Substitutions in an antibody Fv against a Rap1a immunity protein domain

The surface this antibody covers is mostly helical and bordered by loops, with small and hydrophobic residues lying among acidic and basic side chains. It belongs to a Rap1a immunity protein domain-containing protein from Hoeflea marina.

Target sequence: MWKLAGMVLALVFSVGAAEEPKVTVGEWLTSMDQSEQEIWFAISGKSLDAANEYLKFKSQPPLFCIPPELDFNGTRYRSLFIELIKQHPEIASKDATEFEPFLLIALRNAFQCPSSK

Starting design: VH: QVQLQQSGADLVRPGASVKLSCTASGFTLAYYKMHWVKQRPEQGLEWIGRILRLAGETKYAPKFQDKATLTADTSSNTAYLQLSSLTSEDTAVYYCGRGNALNSWGQGTTLTVSS VL: DIVMTQSQKLMSTSVGDRVSITCKASQIVDDQLAWYQQKPGQSPKPLIYLETTRHTGVPDRFTGSGSGTDFTLTINNVQSDDLADYFCLQYFSVPRTFGAGTKLELK

Folding the sequences together gives this model.
Amino acid sequence: MWKLAGMVLALVFSVGAAEEPKVTVGEWLTSMDQSEQEIWFAISGKSLDAANEYLKFKSQPPLFCIPPELDFNGTRYRSLFIELIKQHPEIASKDATEFEPFLLIALRNAFQCPSSK
Amino acid sequence: QVQLQQSGADLVRPGASVKLSCTASGFTLAYYKMHWVKQRPEQGLEWIGRILRLAGETKYAPKFQDKATLTADTSSNTAYLQLSSLTSEDTAVYYCGRGNALNSWGQGTTLTVSS
Amino acid sequence: DIVMTQSQKLMSTSVGDRVSITCKASQIVDDQLAWYQQKPGQSPKPLIYLETTRHTGVPDRFTGSGSGTDFTLTINNVQSDDLADYFCLQYFSVPRTFGAGTKLELK
Repeated sequence: MWKLAGMVLALVFSVGAAEEPKVTVGEWLTSMDQSEQEIWFAISGKSLDAANEYLKFKSQPPLFCIPPELDFNGTRYRSLFIELIKQHPEIASKDATEFEPFLLIALRNAFQCPSSK
Repeated sequence: QVQLQQSGADLVRPGASVKLSCTASGFTLAYYKMHWVKQRPEQGLEWIGRILRLAGETKYAPKFQDKATLTADTSSNTAYLQLSSLTSEDTAVYYCGRGNALNSWGQGTTLTVSS
Repeated sequence: DIVMTQSQKLMSTSVGDRVSITCKASQIVDDQLAWYQQKPGQSPKPLIYLETTRHTGVPDRFTGSGSGTDFTLTINNVQSDDLADYFCLQYFSVPRTFGAGTKLELK
């Protein structure tokens, strides 16, 4: 009885676990208040900046080059991302887990690094 | 497919209470901010409040603070709007919606408060 | 409370025209602005969120624009199916507030 219930439960879990819908970038943004969004953008932006600093430490080309006089925060990271969506509306339909790669694209577009000679 | 199914029309007397329901299918209701909206022809759309069951958070418009109580039941995937001390001013269509931008709406429940 | 003002309660148009429905916020609401279409006896249908982003399935002849307090829904090449009420919503702050609506009808 309980072993048979375990097999039935495993089948149900397999199907049920796969049924949760994809959360799009647009849905993810509208699930949060703006202050909550800005916290997420601050965390992700600082993580990308830390990766950038590691590349500089290893004498590798950085991914983007924010001018040192700008103090980037969650509000500014969010603003870049929203501008990217305005230019490329299809981003709003992408899986929300792709938000950081798109933030990186927005940073690279806004803050191109100087070329080496 | 995301769907919100609301309870049927109700006719109630002044002074009573009523509990309206909004059952979600295609998503787990507890993970989303669920909102309630009142619509009357002369007053337009009025936001009542929202609940985020997962965080145990509710927020109400000041006008509805003493009128409305929002709850949700995770086992039935259903949000509830309870309206107390009913008057003729509570006669309206009531909608539930998902997300801060109300990206999905229920079909609405007509409440009539009549002596 | 942020008051959302739709100054045009009624607009008359013809099929094929371009119409602009306006919504003004009493305070800055940033990009947290949505538009809805509603026909008699139906629930509101989402059109636009984040000021400019069309909801899935909304034709590209519906466009949103704005500037933090002044917002516009533009309908190009109006079809008979577009004759409805249109509402804006700010979701920047609590309480969320709606405009009073603009009815679009045939001349």

All structures and binding outcomes here come from computation, not experiment. HC and LC denote the binder's heavy and light chains, each numbered sequentially rather than by an antibody convention. Each candidate makes one substitution in the incumbent, the best design so far, and is compared with it.

1. HC Leu29, in CDR-H1, has no consistent contact with the target. What comes of changing leucine 29 to phenylalanine? The candidate is predicted to bind far more weakly, and leucine stays. No reliable binding arrangement emerges. Target contacts do not explain the loss, though the larger ring may distort the loop.

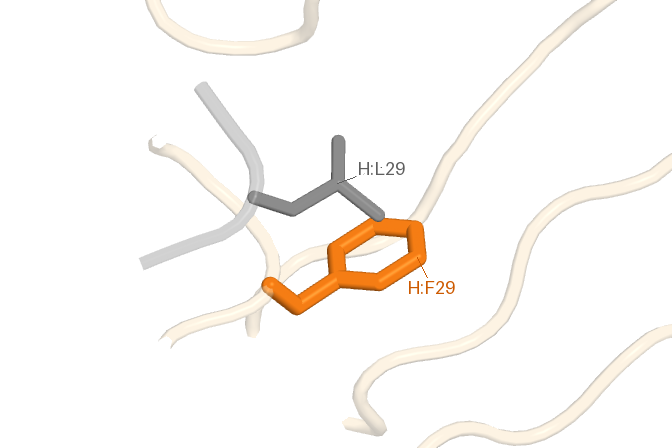
HC leucine 29 (gray) to phenylalanine (orange), with no target residue, blue in other close-ups, near enough to draw. The close-ups each come from a single predicted structure, whose polar contacts are dashed; the discussion ignores those that don't recur across predictions.

2. LC Thr52, in CDR-L2, grazes target Lys86. How does the substitution of threonine 52 to aspartate fare? It is predicted to destabilize the complex severely and is dropped. The antibody can no longer be placed with confidence. A nearby lysine does not guarantee a salt bridge, and a second negative charge beside LC Glu51 may unsettle the loop.

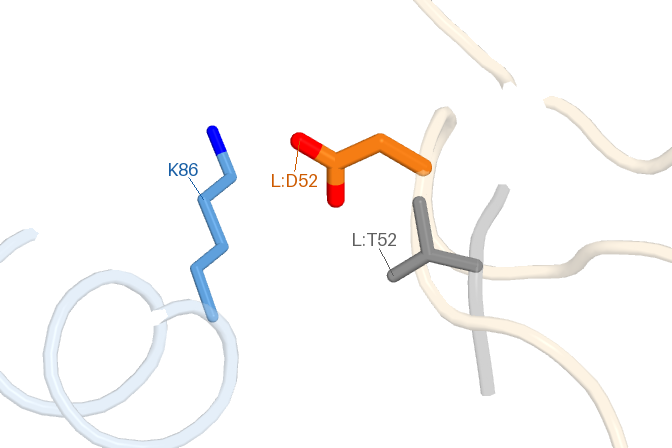
LC threonine 52 to aspartate, with target Lys86.

3. LC Tyr49, a framework residue, rests against target Gly26 and Thr30. What does changing tyrosine 49 to arginine do? It is expected to hurt badly, so the incumbent stands. The modelled complex is too uncertain to assign new contacts. Glycine leaves the helix backbone exposed, and a flat ring probably covers that spot better than a flexible, charged chain.

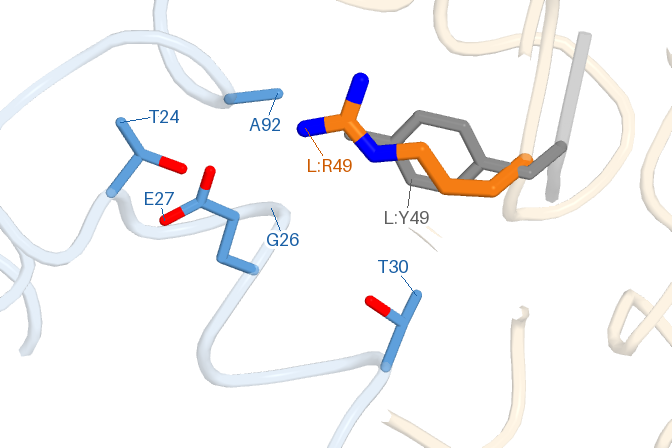
LC tyrosine 49 to arginine, with target Thr24, Gly26, Glu27, Thr30 and Ala92.

4. LC Thr53, in CDR-L2, lightly brushes target Ile85 and Ala92. Does changing threonine 53 to glutamate help or hurt? Much weaker binding is predicted, and threonine is retained. There is no dependable structure to inspect, but those nonpolar neighbours would plausibly offer a carboxylate nothing in return for the water it sheds.

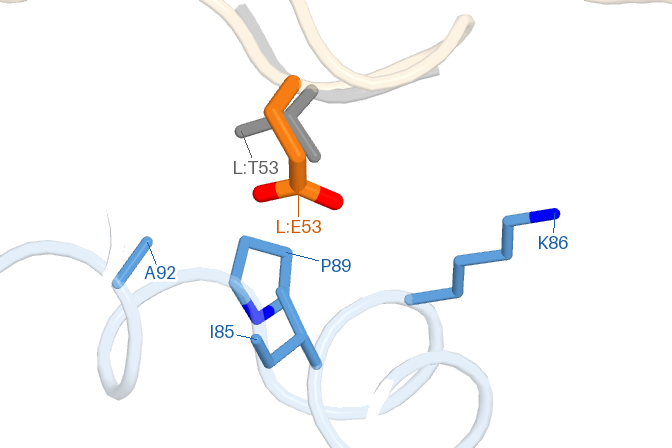
LC threonine 53 to glutamate, with target Ile85, Lys86, Pro89 and Ala92.

5. HC Asn100, in CDR-H3, hydrogen-bonds backbone to backbone with target Thr30, and also bonds to target Asp33 and the Met32 backbone. What follows from changing asparagine 100 to tyrosine? The substitution is predicted to destabilize the complex greatly and is discarded. The binding geometry becomes uncertain. A bulky ring likely cannot fit where the compact amide makes its bonds.

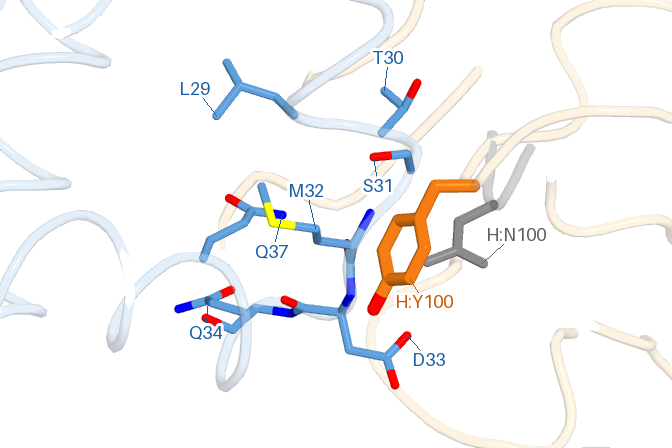
HC asparagine 100 to tyrosine, overlaid on the earlier design's pose, with target Thr30, Ser31, Met32 and Asp33 among the residues drawn.

6. HC Gly99, also in CDR-H3, only just reaches target Thr30. What is the effect of changing glycine 99 to asparagine? This candidate is predicted to bind far more tightly and becomes the incumbent, so later candidates carry HC Asn99. The new residue settles against target Thr30 and Ser31. It probably fills a gap, and replacing glycine may also make the loop less floppy.

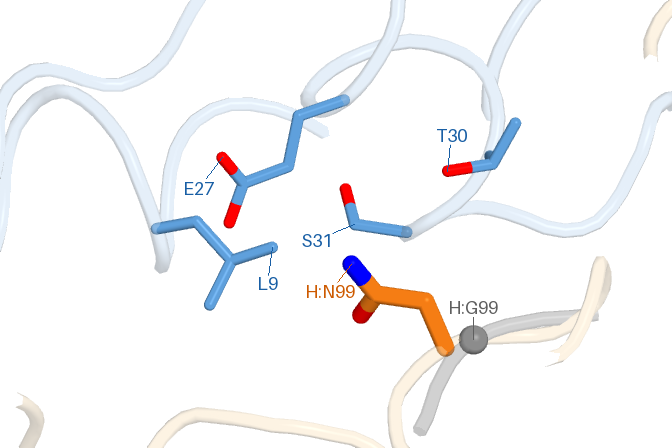
HC glycine 99 to asparagine, with target Leu9, Glu27, Thr30 and Ser31.

7. HC Gly26, in CDR-H1, skims target Glu19 and Pro21. Does changing glycine 26 to alanine matter? Predicted binding is about the same, and the incumbent stays. Alanine makes only glancing contact with target Glu19, Glu20 and Pro21, while HC Tyr31 loses its packing against Glu20. The added methyl group seems too peripheral to bury useful surface.

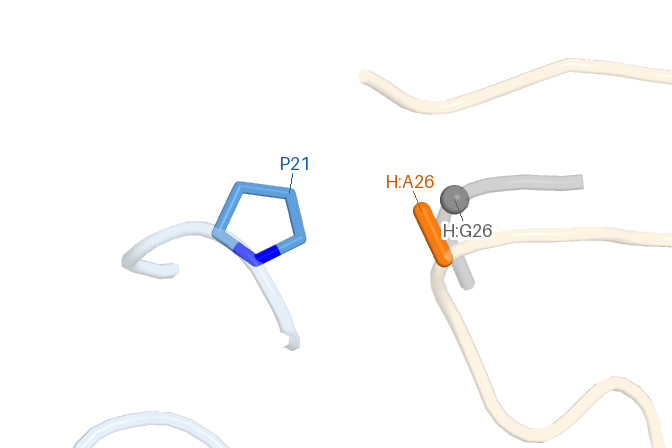
HC glycine 26 to alanine, with target Pro21.

8. HC Asn103, in CDR-H3, lies against target Thr30 and hydrogen-bonds to it. How does the complex respond to changing asparagine 103 to aspartate? The substitution is expected to hurt and is not kept. The hydrogen bond disappears, leaving faint contact with target Glu27 and Thr30. Aspartate has a similar shape but lacks the amide donor, and Glu27 may repel its charge.

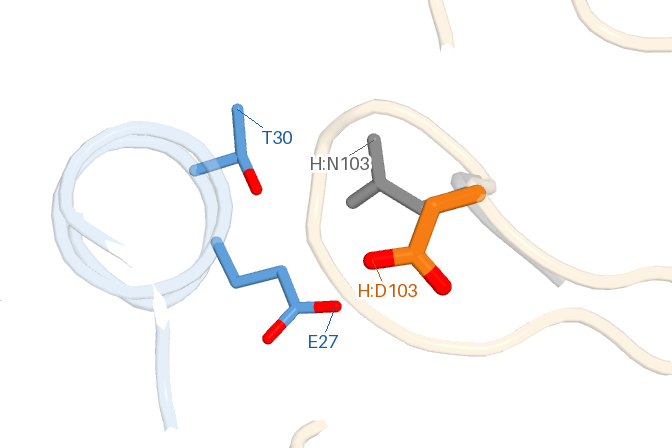
HC asparagine 103 to aspartate, with target Glu27 and Thr30.

9. HC Asn100 still hydrogen-bonds to target Thr30, Met32 and Asp33. What about changing asparagine 100 to phenylalanine? The candidate is predicted to bind much more weakly, and asparagine remains. As with tyrosine, no trustworthy arrangement is found. The shared result suggests that the trouble is aromatic bulk or loss of the amide, rather than tyrosine's hydroxyl.

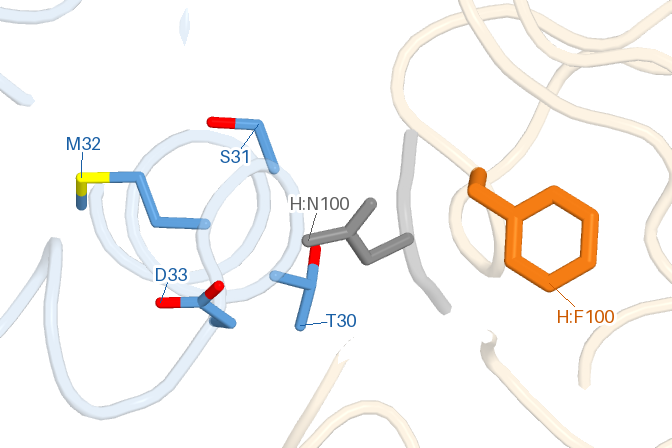
HC asparagine 100 to phenylalanine, with target Thr30, Ser31, Met32 and Asp33.

10. HC Tyr31, in CDR-H1, leans on target Val12 and Glu20. What happens on changing tyrosine 31 to asparagine? The substitution is expected to be roughly neutral, leaving the incumbent in place. Asparagine makes no lasting target contact, which implies that the ring's packing contributes little.

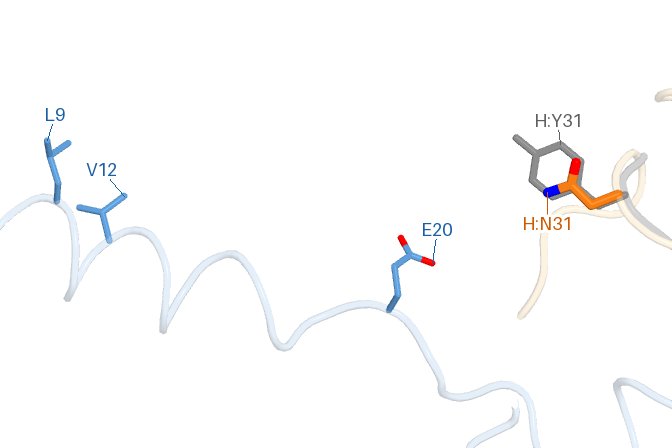
HC tyrosine 31 to asparagine, with target Leu9, Val12 and Glu20.

11. LC Tyr49 covers target Gly26 and Thr30 in the incumbent. Where does changing tyrosine 49 to lysine lead? It is predicted to destabilize the complex sharply and is set aside. Lysine lies against the same residues, and LC Leu50 even gains contact with target Thr30, so the contacts alone do not explain the loss. As with arginine, a flexible cation appears to be a poor replacement for the ring.

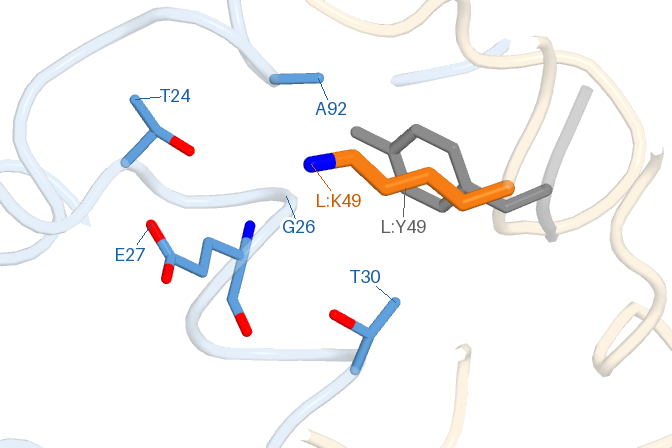
LC tyrosine 49 to lysine, with target Thr24, Gly26, Glu27, Thr30 and Ala92.

12. With LC Tyr49 still on target Gly26 and Thr30, how does changing tyrosine 49 to phenylalanine compare? Binding is predicted to be essentially unchanged, and the incumbent keeps tyrosine. Phenylalanine preserves the same packing. Taken with arginine and lysine, this suggests that the uncharged ring matters and the hydroxyl is dispensable.

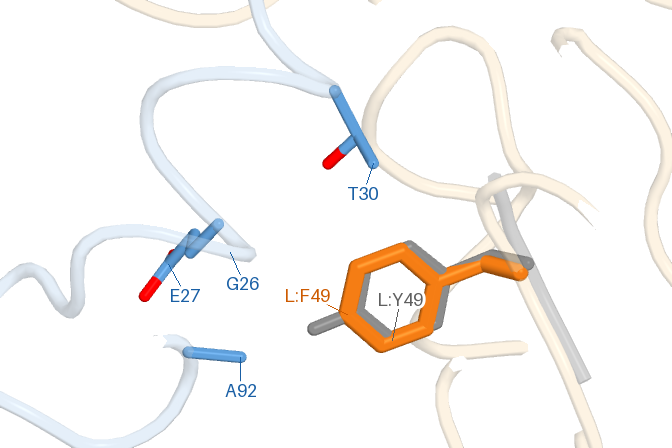
LC tyrosine 49 to phenylalanine, with target Gly26, Glu27, Thr30 and Ala92.

13. HC Arg98, in CDR-H3, forms a salt bridge with target Glu27. What results from changing arginine 98 to lysine? It is expected to make little difference, so arginine stays. Lysine maintains the salt bridge, and elsewhere LC Phe92 gains packing against target Gln34. Either positive side chain apparently serves here.

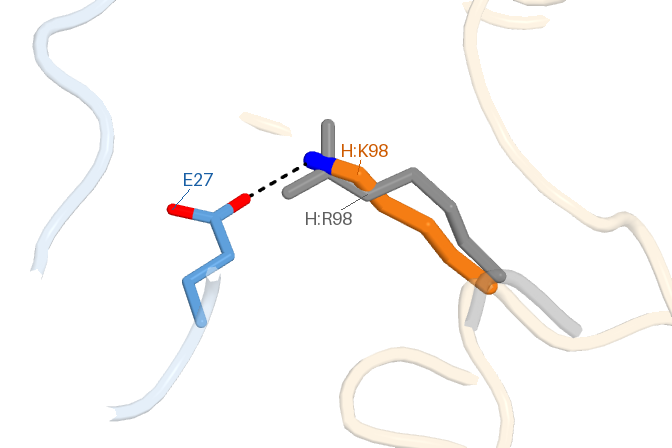
HC arginine 98 to lysine, with target Glu27.

14. LC Phe92, in CDR-L3, has only marginal contact with target Gln34 in the incumbent. What does changing phenylalanine 92 to leucine do? It is predicted to stabilize the complex, and this candidate becomes the incumbent, carrying LC Leu92 alongside HC Asn99. Leucine nestles against Gln34, perhaps because a smaller, branched side chain fits there more readily than a rigid ring.

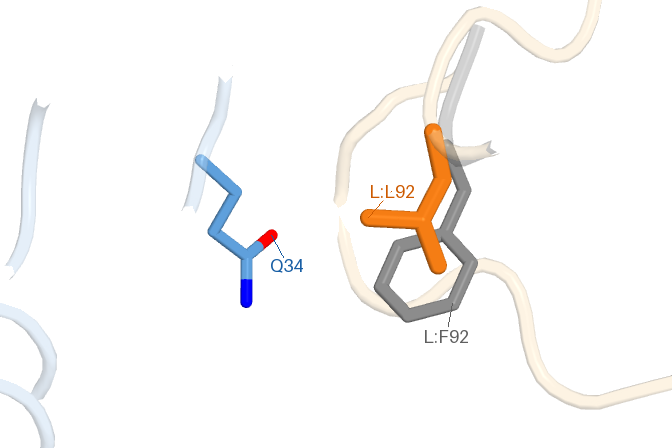
LC phenylalanine 92 to leucine, with target Gln34.

15. HC Asn100 retains its hydrogen bonds to target Thr30, Met32 and Asp33. How does changing asparagine 100 to serine turn out? The candidate is predicted to bind more weakly and is not adopted. Serine keeps the bonds to Thr30 and Asp33 but loses the one to the Met32 backbone. HC Arg50 gains a salt bridge with target Asp33, and LC Leu50 meets target Ile82, without making up the difference. Serine is probably small enough to fit, unlike the rings, but too short to match the amide's reach.

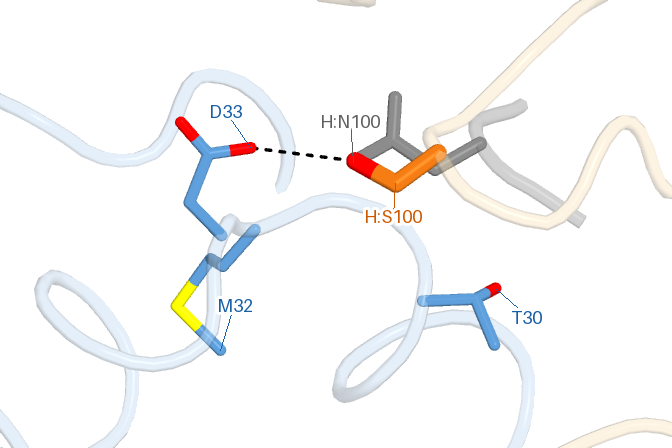
HC asparagine 100 to serine, with target Thr30, Met32 and Asp33.

The best design overall is candidate 14, which combines HC glycine 99 to asparagine with LC phenylalanine 92 to leucine. It is predicted to bind far more tightly than the starting design, and its interface is modelled with confidence.

Final design: VH: QVQLQQSGADLVRPGASVKLSCTASGFTLAYYKMHWVKQRPEQGLEWIGRILRLAGETKYAPKFQDKATLTADTSSNTAYLQLSSLTSEDTAVYYCGRNNALNSWGQGTTLTVSS VL: DIVMTQSQKLMSTSVGDRVSITCKASQIVDDQLAWYQQKPGQSPKPLIYLETTRHTGVPDRFTGSGSGTDFTLTINNVQSDDLADYFCLQYLSVPRTFGAGTKLELK

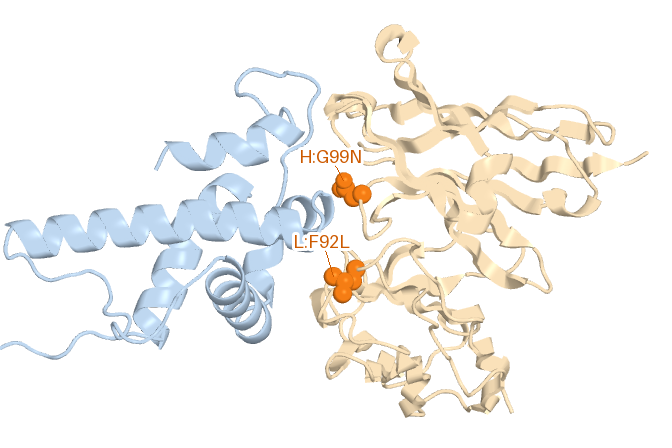
The whole final complex, with the target pale blue, the binder pale orange, and the side chains of HC Asn99 and LC Leu92 as orange spheres.

The predictions favor a binder that fits closely around the target stretch from Gly26 to Gln34, especially Thr30. In CDR-H3 that means compact amides: HC Asn99 for packing, and HC Asn100 and Asn103 for hydrogen bonds. LC position 49 calls for an aromatic ring over target Gly26 and Thr30, while LC position 92 does better with leucine than phenylalanine against target Gln34.

Modelled salt bridges surround this core, although their individual worth is untested. HC Lys33 pairs with target Asp33 and Glu36, LC Arg96 with target Asp33, LC Asp31 with target Arg78, and LC Glu51 with target Lys86. HC positions 26, 31 and 98 tolerate the substitutions tried.

The predictions disfavor rings or serine at HC 100, phenylalanine at HC 29, positive charge at LC 49, and acidic side chains at HC 103, LC 52 and LC 53, even where an opposite charge lies nearby on the target.